# Reading the surface of BlaI with a minibinder

Let's begin with an aspartate. It sits on a helix of our target, the transcriptional regulator BlaI from Microbacteriaceae, and it carries a negative charge into a neighborhood of threonines, an isoleucine and phenylalanine rings.

Here is the target: MTPSRNRGELEAAIMDILWASETGLTAKDVQARFSENIPAITTLITVLDRMCAKGQVSKSASGGRSFVFSATSNKVDHVTGLMKNALLSADDHMAALLHFAGTLSEDDRAFLRKAIDNS

And here is our starting design, a helical minibinder of 78 residues: HPDPRDLREVRRLFREKARYARSPDPRLAALAREFIRVARAKARRVRTQEDLESLLSLMQLQRAFLVEEAEEIARAAQ

Predicted complex (target, then binder):
């Protein structure tokens, strides 16, 4: 509905809303969490359906009642997955890793090293 | 080649939405009309069974929302 947000921005906002929630949310609950540029409910339902098809969001319902939506993984796992997919898509995985590591701050490198060592 | 059972379900879901579009409640009717518009646009692009299943997924979410809205309207009238 609103021209001020593209689909990728809307998907990111939805993920932030779901990650902030301790429980699953209905489409109305998700809409109510927007403070500005509130998406039309029809748009939200279409986007949530697509996010479910991509595996980012899970839905649950029984008996044809309203669906409840949740993030399939926490934010850290989601971002980690995106990074892994981007690296696997690179023609030269080692060169891509070395370039990425070189752009990180010392704090970010330390964080990643801990995450790698604990896996 | 699209599954005939899924094609029949799509047609059933469109007929059900059309019934909501004739609701005396103007908000429910407007919502149903918008859902029909979106579903028709997606239906025109269906080429494969995967496309058909994607359309059904969307239409079922739309239906669940319409059912819930209709029930809420009924509760508010009591």
């Amino acid at each position: 509905m609103t021209p001020s947000r593209n689909r990728g921005e809307l998907e990111a906002a939805i993920m932030d809303i779901l990650w902030a929630s301790e429980t699953g949310l209905t489409a109305k609950d998700v809409q109510a969490r927007f403070s500005e540029n509130i998406p039309a409910i029809t748009t939200l339902i279409t986007v949530l359906d697509r996010m479910c098809a991509k595996g980012q969001v899970s839905k649950s319902a029984s008996g044809g009642r309203s669906f409840v939506f949740s993030a399939t993984s926490n934010k850290v796992d989601h971002v980690t997955g995106l990074m892994k997919n981007a690296l696997l898509s690179a023609d030269d995985h080692m060169a891509a890793l070395l370039h990425f590591a070189g752009t990180l701050s010392e704090d970010d490198r330390a964080f990643l090293r801990k995450a790698i060592d604990n896996s | 080649h699209p599954d005939p059972r899924d094609l029949r379900e799509v047609r059933r879901l469109f007929r059900e939405k059309a019934r909501y579009a004739r609701s005396p409640d103007p908000r429910l009717a407007a919502l149903a009309r918008e859902f029909i518009r979106v579903a028709r646009a997606k239906a025109r692009r269906v080429r494969t069974q995967e496309d058909l299943e994607s359309l059904l997924s969307l239409m079922q979410l739309q239906r669940a929302f319409l059912v819930e809205e209709a029930e809420e309207i009924a509760r508010a009238a009591q």

Every structure we discuss is computed, and every effect on binding is a call made from how a prediction model rates the interface, with nothing measured.

Our aspartate is the target's D49. The helical part of the site also holds K28, I41, T42, I45 and T46, while strands supply K59, F67 and F69. The binder meets this surface mainly with helix 3, helped by helix 2. Each mutant is made from the running best and compared with it.

## Helix 1 and the face opposite D49

Introducing E16->R into the binder lowers its predicted affinity for the target. E16, on helix 1, has no lasting contact with BlaI, yet the mutant cannot be placed on the target with confidence. The contacts don't explain this, though reversing a charge might disturb the binder itself. We keep the starting design.

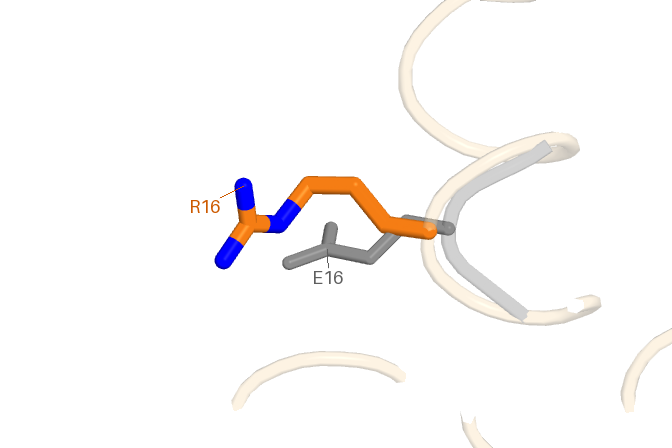
The binder's E16->R, with the old side chain in gray and the new in orange; target residues, blue in close-ups, are too distant to appear here. Each close-up shows one of several predicted models, with close polar atoms joined by dashes; some don't hold up in repeat predictions, and the text doesn't count them.

Introduced into the binder, L58->T gives a predicted affinity that is improved. The leucine, on helix 3, rests against the target's T46 and D49, whereas the threonine forms a hydrogen bond to D49. A carboxylate presumably prefers a hydroxyl to a purely greasy neighbor. This mutant becomes the running best.

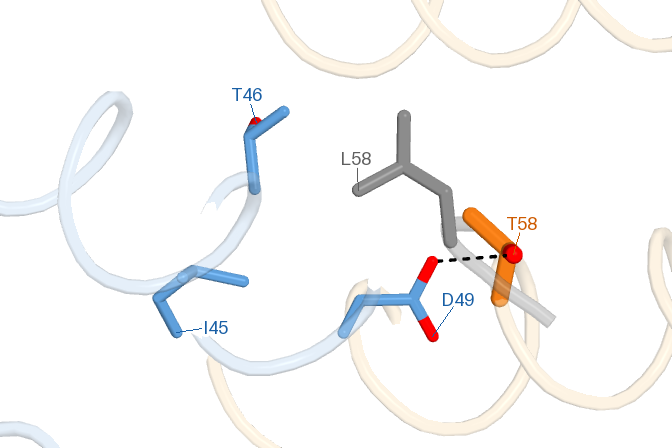
L58->T beside the target's I45, T46 and D49.

For F35->Y together with F65->Q, the computed binding outlook is strongly negative. In the running best, F35 on helix 2 covers the target's T42 and I45, and F65 on helix 3 lies against its K28, I41 and I45. The mutant has no reliable bound arrangement. Both mutations bring polar groups to a largely nonpolar patch, which may be the trouble, but we can't divide the blame. Neither is kept.

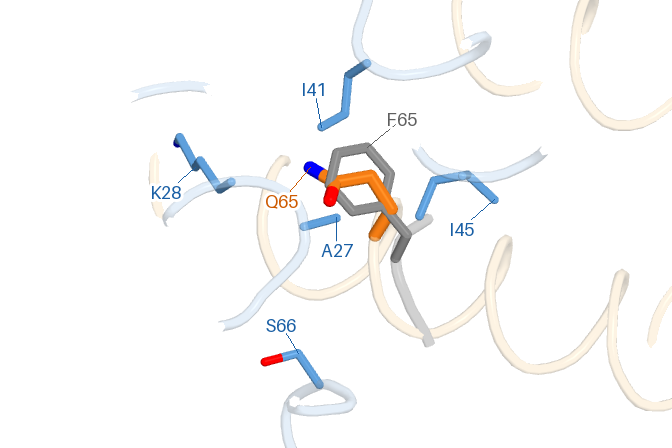
F65->Q among the target's A27, K28, I41, I45 and S66.

## Along helix 3, from the target's strands to K28

With Q60->V, the modelled complex seems far more loosely bound. The binder's Q60 only grazes the target's F67, so lost contact hardly explains why the mutant's placement becomes uncertain. Valine branches close to the backbone and is a poorer helix former than glutamine, so it may unsettle helix 3. Q60 stays.

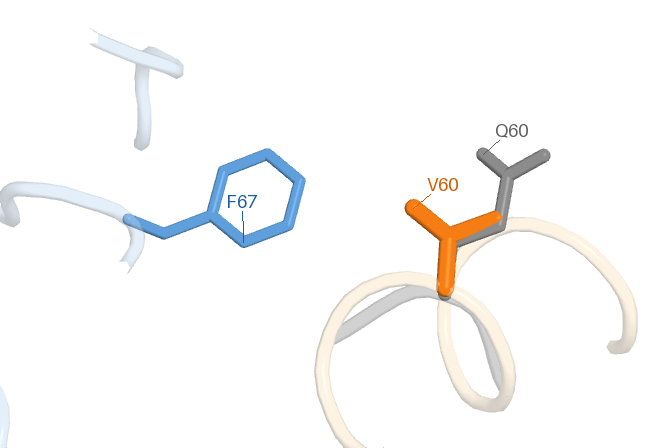
Q60->V, overlaid on the earlier design's pose, near the target's F67.

All told, the variant carrying F35->V and T58->Y is predicted to bind the target much more weakly. It gives up the ring that covers the target's T42 and I45, along with the threonine that bonds to D49, and no convincing complex emerges. Valine may be too short, tyrosine too bulky, or both. We discard the pair.

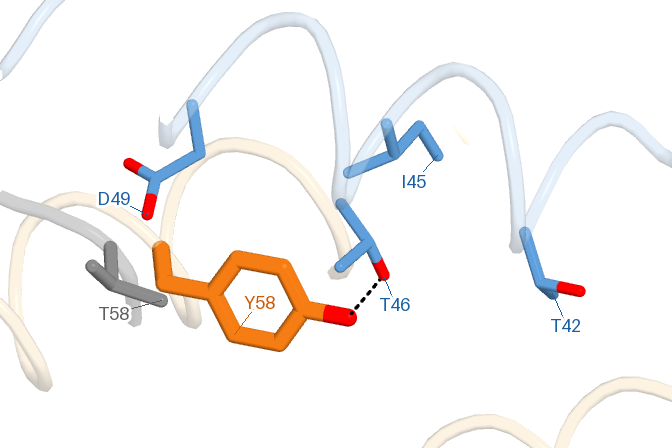
T58->Y with the target's T42, I45, T46 and D49.

Introducing L61->K sharply lowers the binder's predicted affinity. L61 sits in the middle of the interface, nestled against the target's D49, F67 and F69. You might expect a lysine to pair with D49, but the mutant finds no dependable position. Burying a charge beside aromatic rings, close to the target's own K59, is plausibly too costly. We keep the leucine.

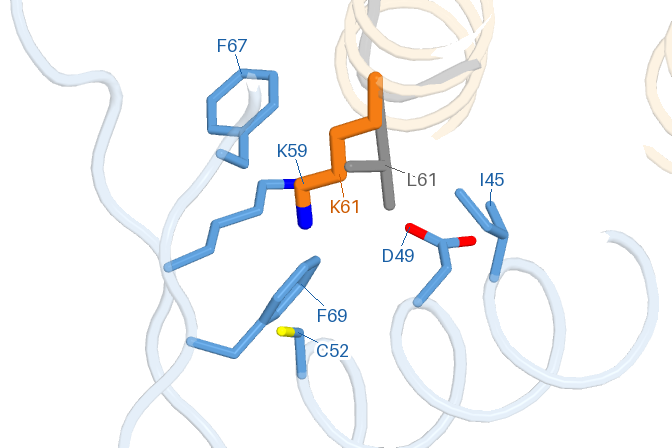
L61->K, superimposed on the earlier design's pose, amid the target's I45, D49, K59, F67 and F69.

Once in the binder, E72->P gives a computed affinity that is severely compromised. E72 forms a salt bridge with the target's K28, and with proline there the binding mode is uncertain. Proline removes the charge and also tends to break helices, so either effect could be responsible. The running best is unchanged.

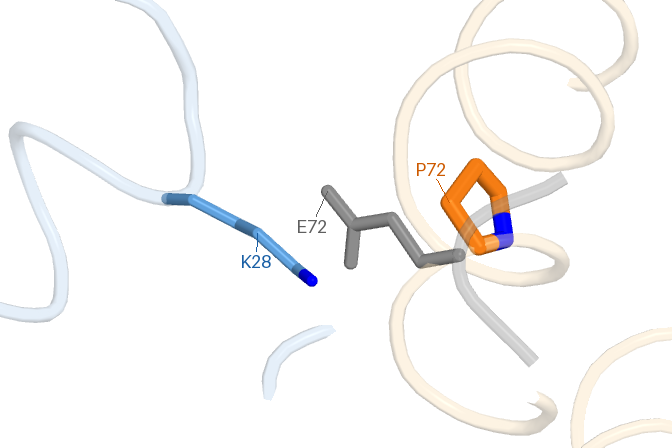
E72->P, laid onto the earlier design's pose, next to the target's K28.

## Helix 2 and the center of the interface

The binding outlook for R27->E is predicted to be roughly neutral. Neither the arginine nor the glutamate makes steady contact with the target from this spot on helix 2, which fits the lack of effect. We stay with R27.

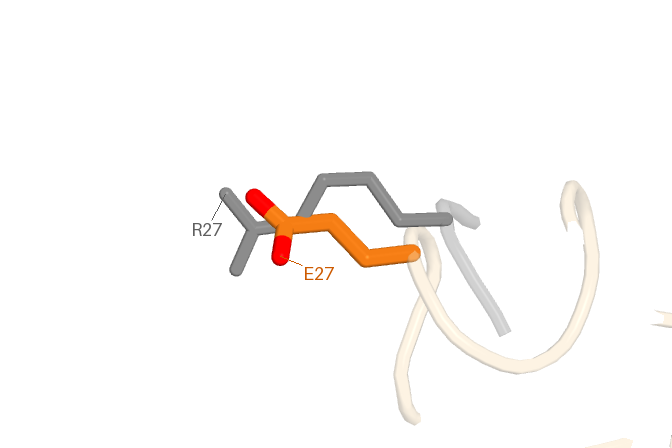
R27->E on the binder, with no target residue near enough to draw.

With E34->T, the complex is expected to be much more loosely bound. E34, also on helix 2, leans on the target's T42, while the threonine mutant can't be positioned with any assurance. That is a large effect for a modest contact. Perhaps the negative charge matters, or perhaps the branched threonine suits this part of the helix poorly. The mutation is dropped.

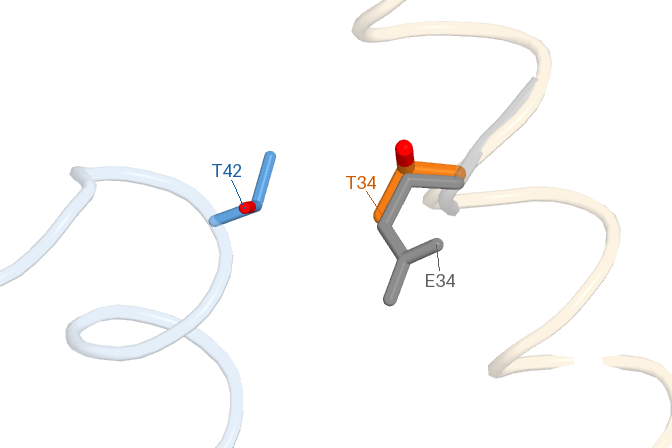
E34->T, overlaid on the earlier design's pose, beside the target's T42.

On balance, the L61->T variant is predicted to bind the target about as well as the running best. Where leucine presses against the target's D49, F67 and F69, threonine touches I45 and F67 and hydrogen bonds to D49 and K59. The binder's S57 also gains a backbone hydrogen bond to K59. The new polar contacts appear to offset the lost packing, a trade that this small, neutral residue manages and lysine apparently cannot. With no clear gain, L61 remains.

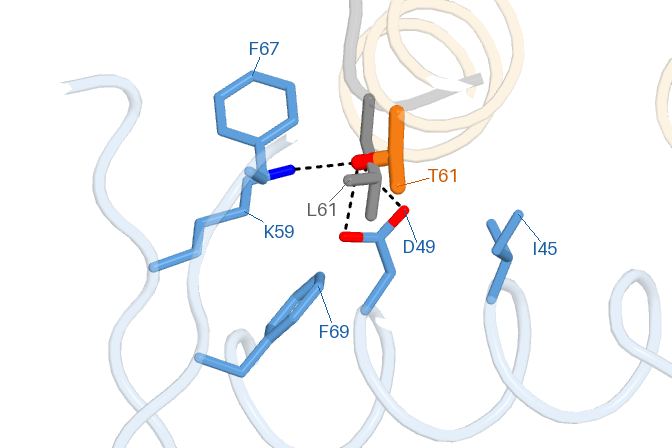
L61->T surrounded by the target's I45, D49, K59, F67 and F69.

Introducing E34->D into the binder raises its predicted affinity. Aspartate rests on the target's T42 just as glutamate does, and elsewhere the binder's F65 loses touch with the target's K28, so the contacts offer no obvious reason. Taken with the threonine result, this suggests that the position likes an acid, preferably a short one. D34 joins T58 in the running best.

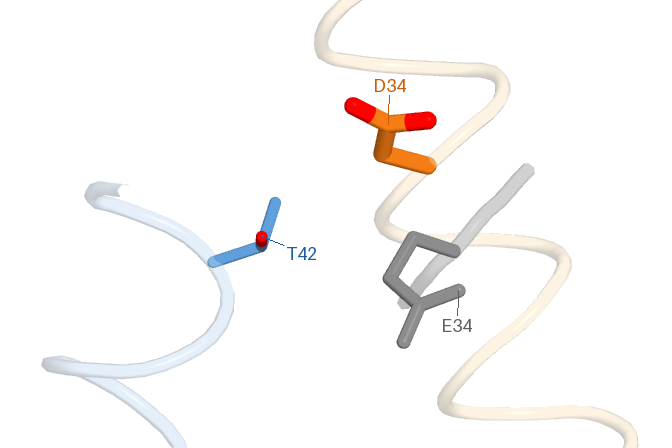
E34->D next to the target's T42.

Introduced together, L61->I and A64->E give a modelled affinity that is reduced. Isoleucine keeps the leucine's current partners, the target's I45, D49, F67 and F69, and glutamate touches F67 as alanine does. The binder's F35 and F65 even pick up contacts with the target's I41 and K28, respectively. A charge against F67 may be unwelcome, or isoleucine may fit less comfortably, but this mutant can't tell us which. We take neither forward.

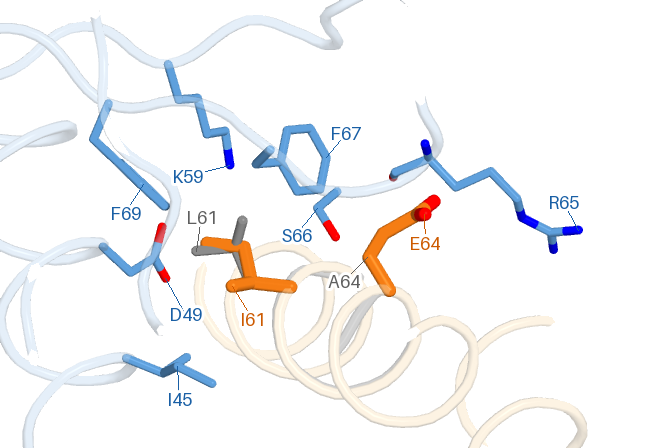
L61->I and A64->E facing target residues that include I45, D49, R65, F67 and F69.

## Around the target's T42, I45 and T46

For V38->H, the computed outlook is little change in binding. V38, on helix 2, just brushes the target's T46, whereas histidine lies against it and makes a hydrogen bond. The binder's D34 also gains a hydrogen bond to the target's T42, and its F35 reaches I41. The cost of stripping water from these polar groups may cancel what they add. V38 stays.

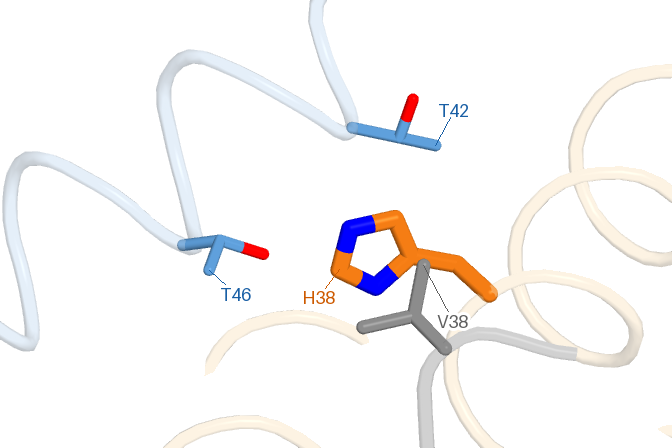
V38->H alongside the target's T42 and T46.

With T58->G, the predicted complex seems far more loosely bound. T58 holds the target's D49 through both side-chain and backbone hydrogen bonding, and the glycine mutant has no trustworthy placement. Glycine removes the hydroxyl and makes a helix more flexible. Since the starting leucine manages without a hydroxyl, lost bulk or helix stability probably contributes. We retain T58.

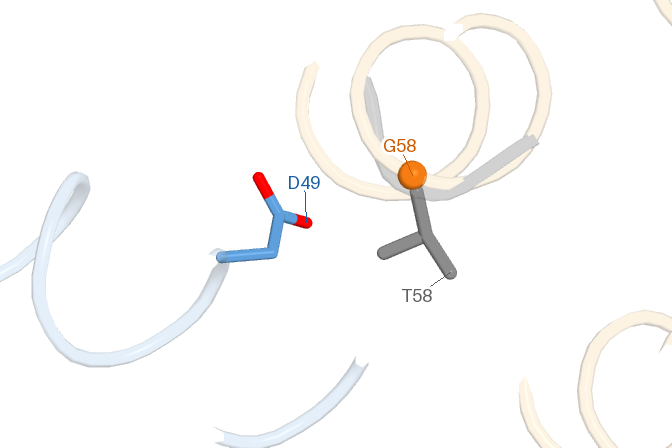
T58->G, superimposed on the earlier design's pose, opposite the target's D49.

All told, the variant with F14->L and Q62->F is predicted to bind the target more strongly. Position 14, on helix 1, has no steady target contact before or after. On helix 3, Q62 scarcely reaches the target's I45, but F62 settles against both T42 and I45, and the binder's V38 now meets T42 too. Better coverage of that patch is the natural explanation, although we can't exclude a contribution from L14. Both mutations enter the running best.

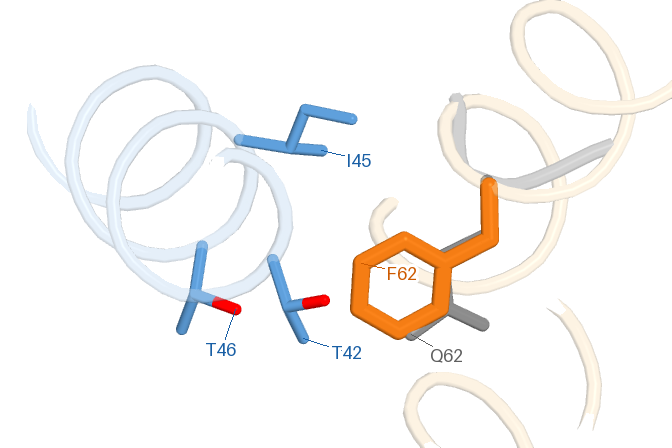
Q62->F with the target's T42, I45 and T46.

Introducing F65->I into the binder greatly lowers its predicted affinity. Isoleucine still touches the target's I41 and I45, but neighboring contacts shift: the binder's F35 trades I45 for I41, and its F62 loses T42. The broad ring may help hold this aromatic cluster in place, so being hydrophobic seems not to be enough. That also fits the earlier mutant containing Q65. We keep F65.

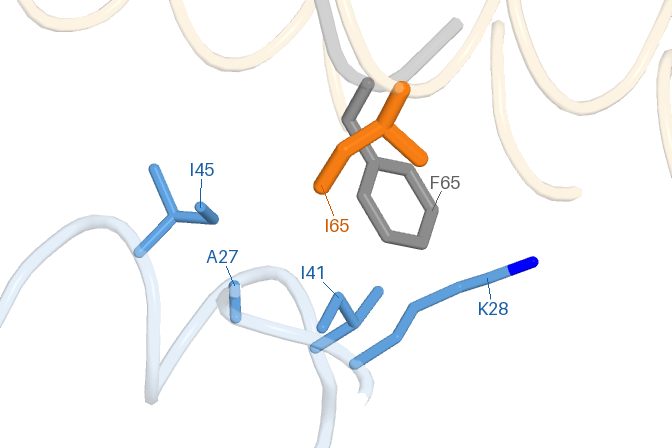
F65->I among the target's A27, K28, I41 and I45.

## The interface as a whole

The overall best design carries F14->L, E34->D, L58->T and Q62->F. It is predicted to bind far better than the starting design, and its interface is modelled with confidence.

Here is its sequence: HPDPRDLREVRRLLREKARYARSPDPRLAALARDFIRVARAKARRVRTQEDLESLLSTMQLFRAFLVEEAEEIARAAQ

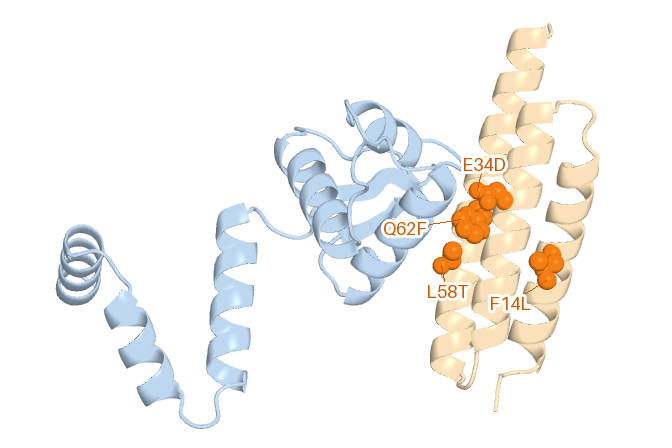
The whole final complex, with the target in pale blue, the binder in pale orange and the side chains that differ from the start as orange spheres.

So what does BlaI want from a binder? Around its D49, the predictions favor small hydroxyl side chains: the binder's T58 bonds to that aspartate, and S57 bonds to both it and the target's K59. Next door, they favor an uncharged residue at position 61, where leucine spans the target's I45, D49, F67 and F69 and threonine does about as well. The binder's small A64 adds to the cover on F67.

Over the target's I41, T42 and I45, the predictions favor phenylalanines at binder positions 35, 62 and 65. The evidence is cleanest for F65, since the others change only in pairs. Around the rim, the favored design uses acids: D34 hydrogen bonds to the target's T42, E69 and E72 pair with the target's K28, and E71 pairs with R65 in a target loop.

As for what to avoid in the binder, the predictions argue against lysine at 61, isoleucine in place of the ring at 65, and the weak helix formers threonine at 34, glycine at 58, valine at 60 and proline at 72. What they favor is an intact pair of helices that offers rings to the nonpolar patch, acids to the positive rim and hydroxyls to the aspartate.